# Mutating a nanobody against an Actinomadura RelE/ParE family toxin

The target is a type II toxin-antitoxin system RelE/ParE family toxin from Actinomadura.

Target sequence: MGGGGPTGGDVPRGGHALPARGNRVKIEWSPAAKRSAARFMRDQDGMCRLVAAIDRLADDPRPPDAFIRGEYHRLRIGPYRVMYLIQDQLITIDHVDRIADQGE

Starting nanobody, numbered sequentially along the chain: QVQLQESGGGLVQAGGSLRLSCAASGNTFRIFAGGWYRQAPGKEREFVAGIFFLDATDYADSVKGRFTISRDNAKNTVYLQMNSLKPEDTAVYYCAVILRRPSGPSRVGDYWGQGTQVTVSS

Co-folded model of the target and the binder:
């Protein structure tokens, strides 16, 4: 059952959002995210997996395995953790870190 | 499906320069990140230089100040400018890239070149 009440037929529509790009959401990497990720560039295979997972966010910004805490979304990709924000049609990659999860 | 075309290797005198190129050919894939590795006889393959996201770079300590990695997005190509070459730089150099599809279903993969010989004589 649909909600939302449109206005009357003569109301100007100048306040409508610009047309969204198809089904793809734009991804930008903050300078901080680029620097944090660069620490791990010697891990070619891991970086490839990380880039692949981030790229899939353009098609599915809220995958079920993303954790939400406050305004941040967090994905785990192997030993890496990616923090990102979603605003309208833009995903901003905020930080990339490596999990030092080690039980001794 | 995707092919890397490496070029620019060869024989050079110590103190000389070479420029390696690695071009990704193929459908719509773009280089997202690129790097160079090298392997000298009897040694393990080692990282030389990498470039991420247009401008973030990293270098092995042994080549800092002498080698410069760069990219040309229009030509889908990564370059390694090697200056002040030393005999210890002699190795087979391998290009490695992470490619992505800029539109459509997500598709990302990594690819390695065939290698190009660089020989630096005294």
């Amino acid at each position: 059952m649909g909600g939302g009440g449109p206005t009357g037929g003569d109301v100007p529509r100048g306040g409508h959002a610009l047309p969204a790009r198809g089904n793809r959401v734009k991804i930008e990497w903050s300078p901080a995210a680029k620097r944090s990720a660069a620490r791990f560039m010697r891990d070619q295979d891991g970086m490839c997996r990380l880039v692949a997972a981030i790229d899939r966010l353009a098609d599915d910004p809220r995958p079920p395995d993303a954790f939400i805490r406050g305004e941040y979304h967090r994905l785990r990709i192997g030993p890496y953790r990616v923090m990102y924000l979603i605003q309208d049609q833009l995903i901003t990659i905020d930080h990339v870190d490596r999990i030092a999860d080690q039980g001794e | 499906q995707v092919q890397l075309q490496e070029s620019g290797g060869g024989l050079v005198q110590a103190g000389g320069s070479l420029r390696l190129s690695c071009a990704a050919s193929g459908n719509t894939f773009r280089i997202f990140a690129g790097g160079w590795y090298r392997q000298a006889p009897g040694k393990e393959r080692e990282f030389v230089a990498g470039i991420f996201f247009l401008d973030a770079t990293d270098y092995a300590d042994s080549v800092k100040g002498r080698f410069t990695i760069s990219r040309d997005n229009a030509k889908n190509t990564v370059y390694l400018q090697m200056n002040s070459l030393k005999p210890e730089d002699t190795a087979v150099y391998y290009c490695a890239v992470i490619l992505r599809r800029p539109s459509g279903p997500s598709r990302v993969g990594d690819y390695w070149g065939q290698g190009t010989q660089v020989t630096v004589s005294s």

All structures and outcomes here were computed by a prediction model rather than measured, and real binding may differ.

## D58N/P102S

Once D58N/P102S was introduced, the nanobody was predicted to bind far more loosely than the parent (the best design so far, here the starting one). In CDR2, D58 had formed a salt bridge with target R42, which a neutral asparagine cannot make. P102 in CDR3 had no steady contact but may have stiffened its loop. The variant could not be placed reliably on the target, and either mutation could have been responsible.

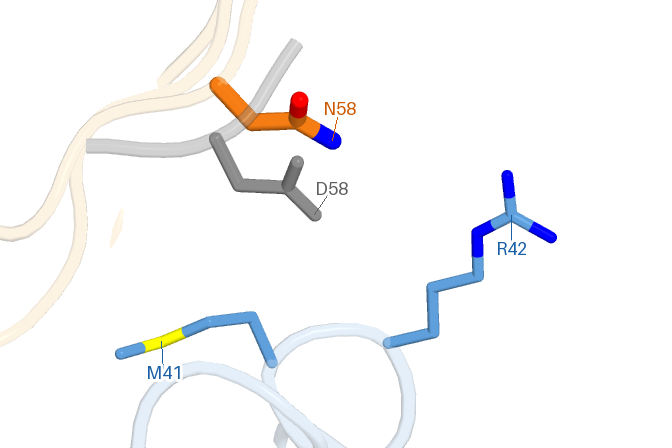
D58N near target M41 and R42, with the old side chain in gray, the new one in orange and target residues in blue. Throughout, dashed lines are the polar contacts of just the one model drawn; some don't hold up in repeat predictions, and the text doesn't count them.

## G50I/I98W

The binder bearing G50I/I98W was expected to engage the target less tightly than the parent. G50 in CDR2 had grazed target M41, while I98 in CDR3 had rested against target M47, C48 and V51. Both mutations added bulk, which may have crowded this hydrophobic patch, though no dependable model of the complex emerged to show it.

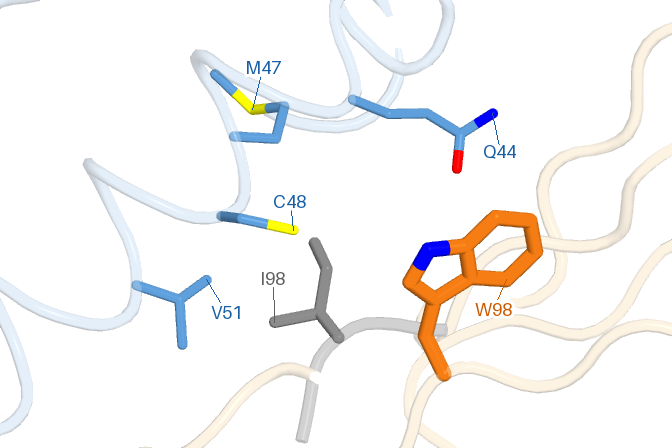
I98W with target Q44, M47, C48 and V51.

## S103E/V108W

Against the target, the S103E/V108W variant performed worse than the parent in the predictions. Both sites lie in CDR3, where S103 had no stable contact and V108 had lain against V51, A52 and D55 on a target helix. Tryptophan may have been too large there, but the binding geometry was uncertain and the added glutamate could also have mattered.

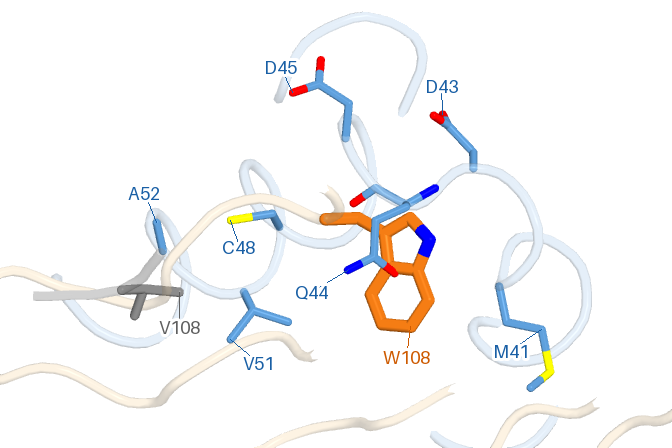
V108W laid onto the earlier design's pose, with target residues including C48, V51 and A52.

## G34A/V108I

As a result of G34A/V108I, predicted affinity increased greatly, and this variant became the parent. I108 kept valine's contacts with target V51, A52 and D55, its extra carbon perhaps filling the space better. In CDR1, A34 brushed target M41, where glycine had made no steady contact.

The wider interface also shifted. Framework residue Y37 gained a hydrogen bond to target Q44, binder I98 settled against that same glutamine, and binder F52 exchanged its contact with target M41 for one with V51. The gain could not be assigned to either mutation alone.

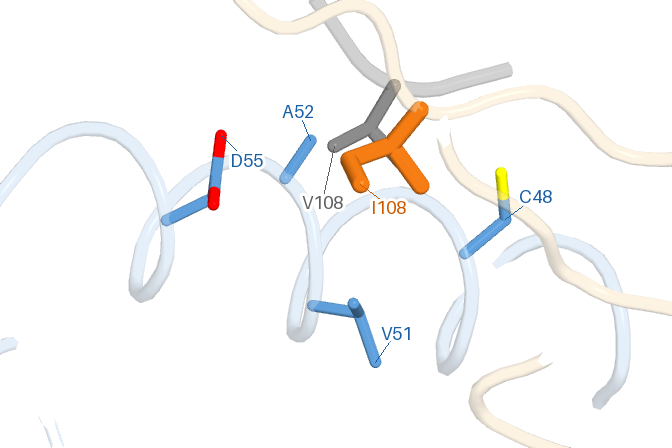
V108I with target C48, V51, A52 and D55.

## S106P/D110S

With S106P/D110S, the binder likely ranked above the parent, and both CDR3 mutations were carried forward. D110 had sat close to target D45, placing two negative charges together. Serine plausibly relieved that repulsion while keeping the hydrogen bond to target Q44 and the contact with C48.

P106 gave up serine's hydrogen bond to target D55, though it may have steadied the loop. Elsewhere, the backbone of binder V97 gained a hydrogen bond to target Q44, and binder F32 and R107 came to rest against target W29 and R24, respectively.

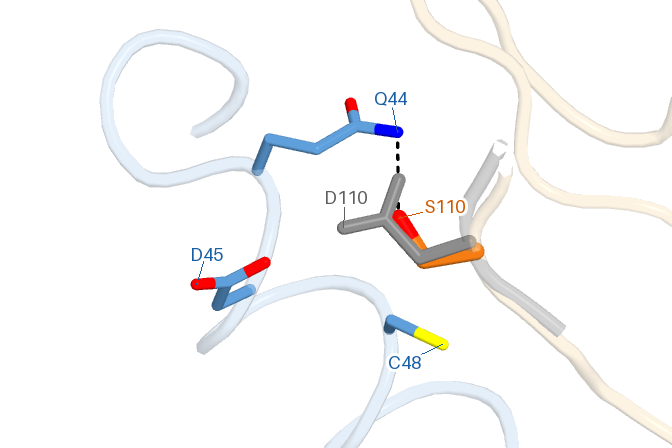
D110S with target Q44, D45 and C48.

## G104N/G109E

Once G104N/G109E was in place, the binder was predicted to hold the target about as before, and the parent was retained. In CDR3, N104 had no steady contact and E109 only skimmed target C48, just like the glycines they replaced. The contacts of binder F32 with target W29 and of binder R107 with target R24 disappeared without evident cost.

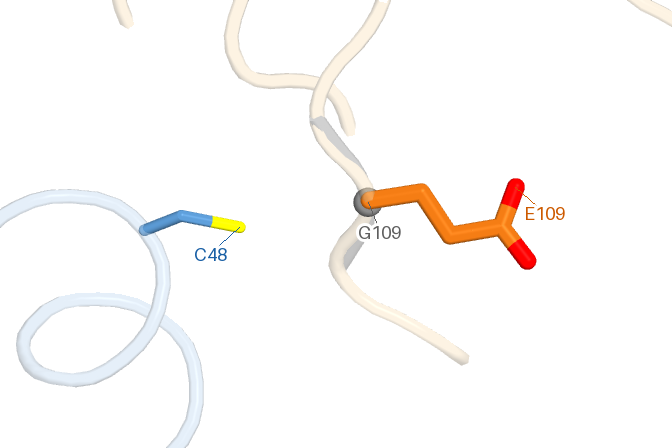
G109E beside target C48.

## A56K/D58S

The binder bearing A56K/D58S engaged the target less tightly than the parent in the model, and was set aside. In CDR2, A56 had touched target K34. Lysine reached both K34 and R35, bringing positive charge to an already positive surface.

Binder D58 had lain against target A38 and R39 and formed a salt bridge with R42, whereas serine offered only a hydrogen bond to the A38 backbone. Binder R107 also lost a salt bridge to target D59. A poorer charge match between CDR2 and this basic face was a plausible cause.

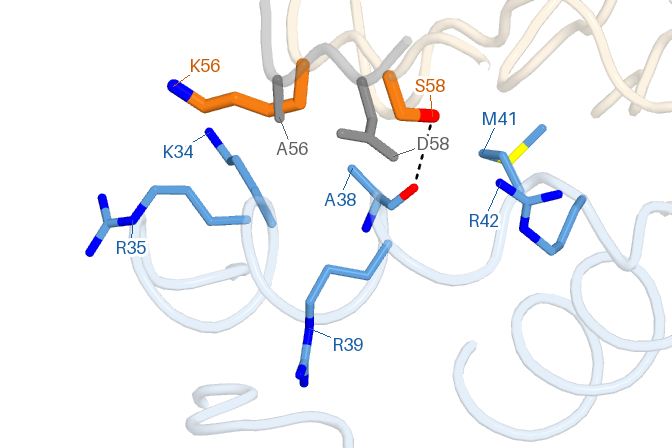
A56K/D58S with target residues including K34, R35, A38, R39 and R42.

## F32R/L99V

Against the target, the F32R/L99V variant was predicted to outperform the parent, which it replaced. In CDR1, F32 had touched target W29 and V51, and arginine kept only V51. Position 99 in CDR3 had no steady contact as either leucine or valine. Binder D58 lost its salt bridge to target R42, and binder R107 no longer leaned on target R24. The contacts did not explain the improvement.

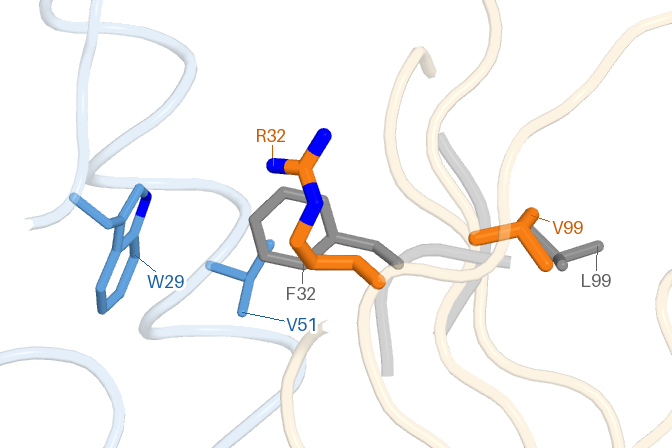
F32R/L99V with target W29 and V51.

## V97Y/I98V

As a result of V97Y/I98V, computed affinity fell sharply, and no reliable binding arrangement was found. At the base of CDR3, the V97 backbone had hydrogen-bonded to target Q44, while I98 had contacted Q44, M47, C48 and V51. Valine at 98 may have left that patch underfilled, or the bulky tyrosine may have displaced the backbone next to it.

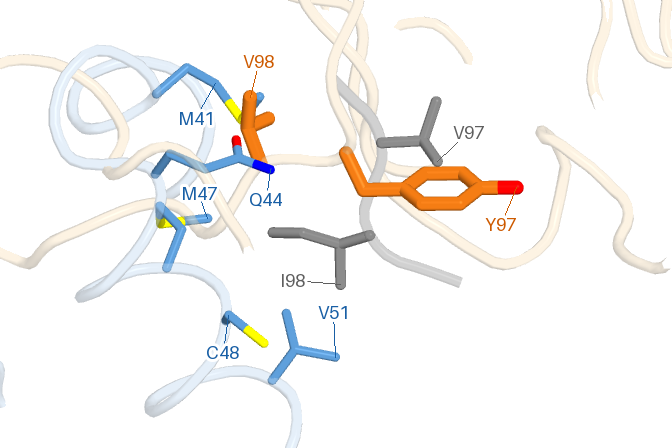
V97Y/I98V laid onto the earlier design's pose, with target M41, Q44, M47, C48 and V51.

## A34Y/I98S

With A34Y/I98S, the binder likely ranked far below the parent. Small, polar serine would poorly replace binder I98 against target M47, C48 and V51. Tyrosine may also have been too large where binder A34 had only grazed target M41. The model could not settle on a complex, so both explanations remained inferences.

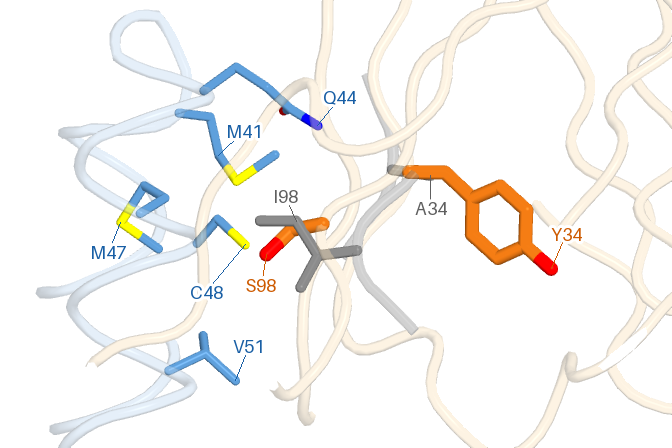
A34Y/I98S laid onto the earlier design's pose, with target M41, Q44, M47, C48 and V51.

## R32T/G104N

Once R32T/G104N was introduced, predicted binding stayed about the same, so the parent stood. Binder T32 touched target V51 as arginine had, suggesting that this contact needed no positive charge, and N104 made no steady contact. Binder P106 gained a contact with target R24. Binder R107 moved away from that like charge but lost its salt bridges to target D55 and D59.

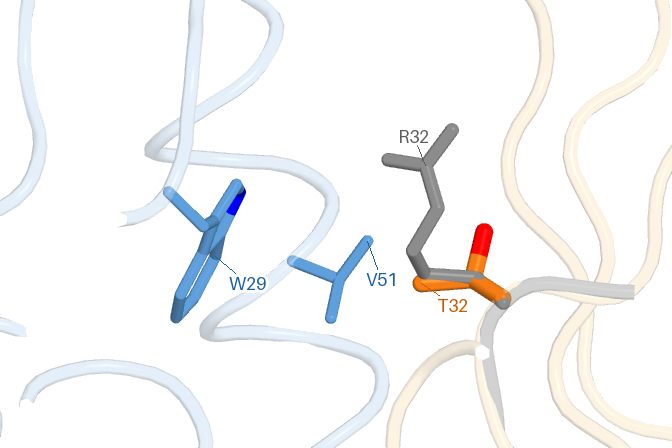
R32T with target W29 and V51.

## T28G/D58N

The binder bearing T28G/D58N was expected to engage the target about as tightly as the parent, and was not kept. Position 28 in CDR1 had no steady contact before or after. Binder D58 had rested on target R39, whereas asparagine lay against A38 and hydrogen-bonded to its backbone. Binder Y37 also gained a contact with target R42.

D58N had been part of a far poorer variant of the starting design. This parent already lacked the salt bridge to target R42, which may explain the tolerance, although P102S could equally have caused the earlier drop.

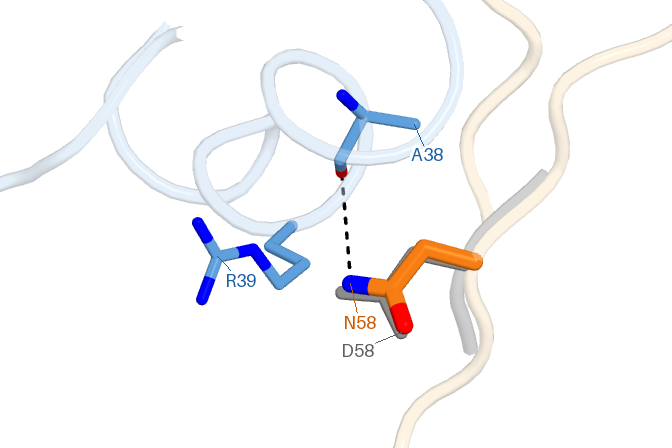
D58N with target A38 and R39.

## F53G/G104N

Against the target, the F53G/G104N variant performed on par with the parent in the predictions, and the parent was retained. Removing the CDR2 phenylalanine erased its contacts with target W29 and K34, and N104 added none. Binder F52 lost target V51, and binder R107 lost target D55. Perhaps in compensation, binder D58 regained its salt bridge to target R42, and the binder Y59 backbone hydrogen-bonded to the same arginine.

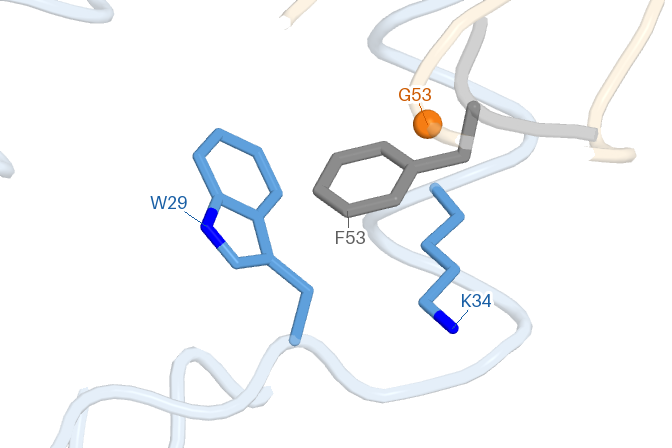
F53G with target W29 and K34.

## G104N/G109E on the F32R/L99V parent

With G104N/G109E on this parent, predicted affinity again held, and neither mutation was kept. Binder N104 just reached target R21, and E109 still only brushed target C48. Binder D58 and Y59 gained bonds to target R42, while binder I98 lost target V51 and binder R107 lost target D55. Both glycine positions appeared peripheral.

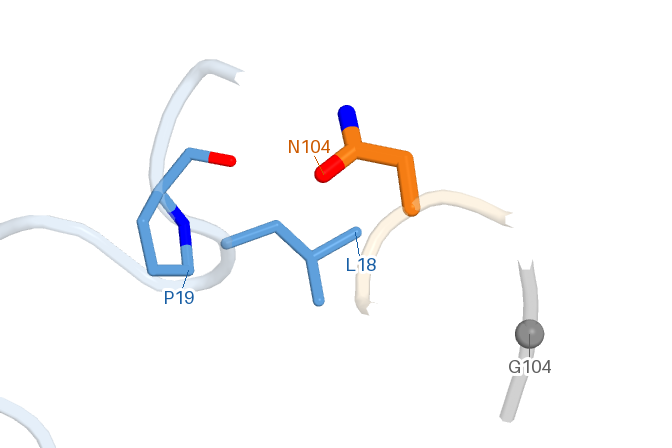
G104N near target L18 and P19, with the old binder laid onto the new pose.

## R32M/R107Q

With R32M/R107Q, the binder likely ranked alongside the parent, which stayed in place. Binder M32 preserved the contact with target V51. In CDR3, R107 had formed salt bridges with target D55 and D59 but also sat near the positive R24. Glutamine made no steady contact, so the lost attraction and lost repulsion may have roughly cancelled.

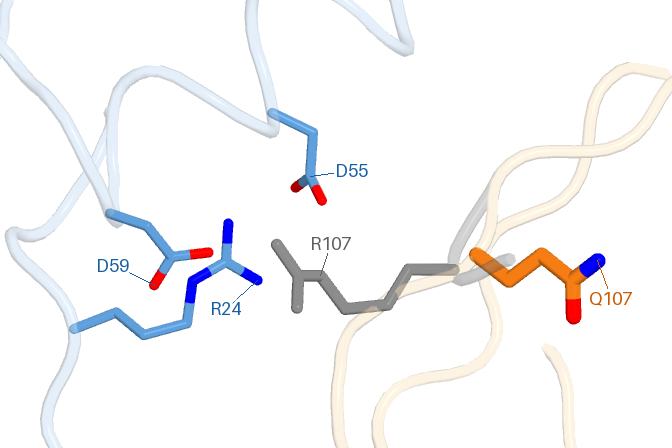
R107Q with target R24, D55 and D59.

## R32T/G109V

Once R32T/G109V was in place, the binder was modelled to bind much as before, and the parent was again retained. Binder T32 only skimmed target V51, and V109 reached target C48 as lightly as glycine had. Binder D58 and I98 gained contacts with target A38 and M41, respectively, perhaps offsetting the loss of binder V97's backbone hydrogen bond and binder R107's salt bridges.

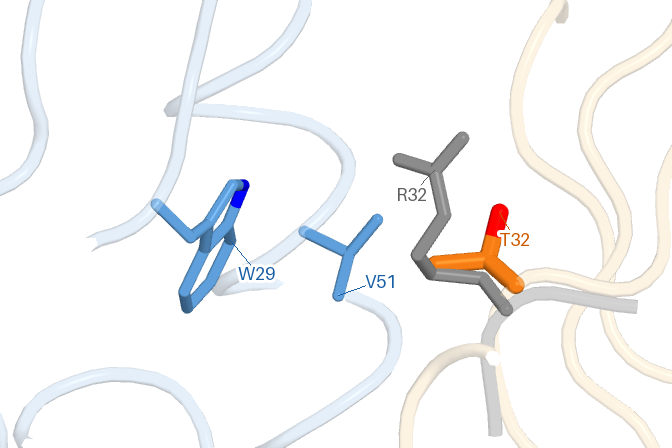
R32T with target W29 and V51.

## A34G/R100T

The binder bearing A34G/R100T was predicted to engage the target about as tightly as the parent, and was not adopted. Glycine at binder position 34 grazed target M41 just as alanine had, hinting that the methyl group mattered little in this background. In CDR3, R100 had formed a salt bridge with target D55 while lying near R24, and threonine removed both the attraction and the repulsion. Binder R107 gained packing against target R24 but lost its bridge to D59.

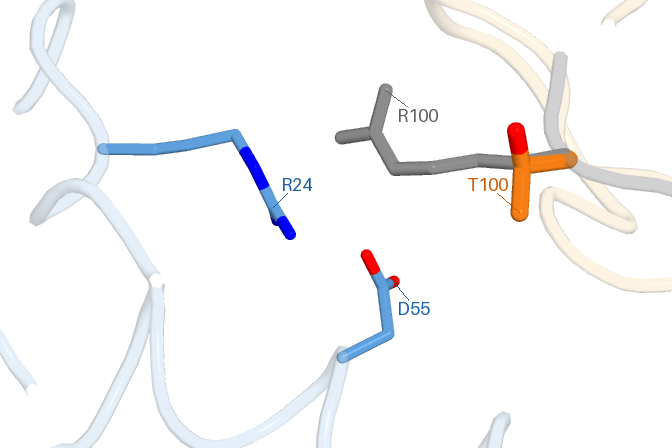
R100T with target R24 and D55.

## The best design and what the target favors

The best design carried F32R/G34A/L99V/S106P/V108I/D110S. It was predicted to bind far better than the starting nanobody, with a confidently modelled interface.

Final sequence: QVQLQESGGGLVQAGGSLRLSCAASGNTFRIRAAGWYRQAPGKEREFVAGIFFLDATDYADSVKGRFTISRDNAKNTVYLQMNSLKPEDTAVYYCAVIVRRPSGPPRIGSYWGQGTQVTVSS

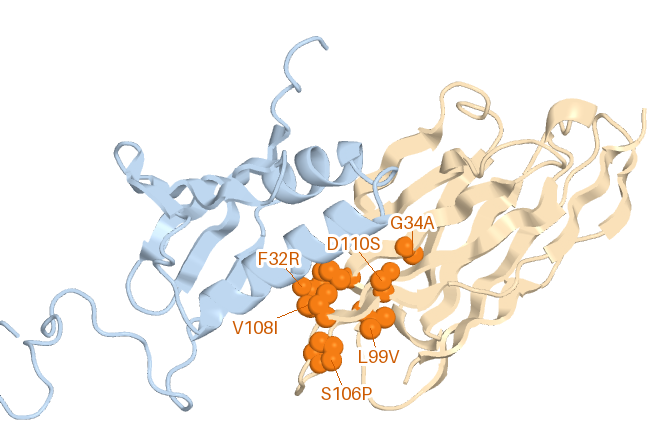
The whole final complex, with the target in pale blue, the binder in pale orange and side chains that differ from the start as orange spheres.

The predictions favored medium-sized, branched hydrophobic side chains against the target helix carrying M47, C48, V51 and A52, with isoleucine at binder positions 98 and 108. Binder F52 supplied an aromatic ring spanning target W29, K34, A37, A38, M47 and V51, and framework F47 covered target M41 and R42. Target Q44 served as a polar anchor, hydrogen-bonding to binder Y37, S110 and the V97 backbone. A small, neutral, polar residue suited position 110, near the acidic target D45.

Binder positions 32, 53, 104 and 109 tolerated change. The arginines at 100 and 107 also appeared replaceable, possibly because target R24 offset their salt bridges.

The predictions argued against replacing I98, placing tryptophan at 108, adding bulk at 34, 50 or 97, and making CDR2 more positive opposite target K34, R35, R39 and R42. Because every variant combined two mutations, these preferences were inferred from pairs and were not established for single residues.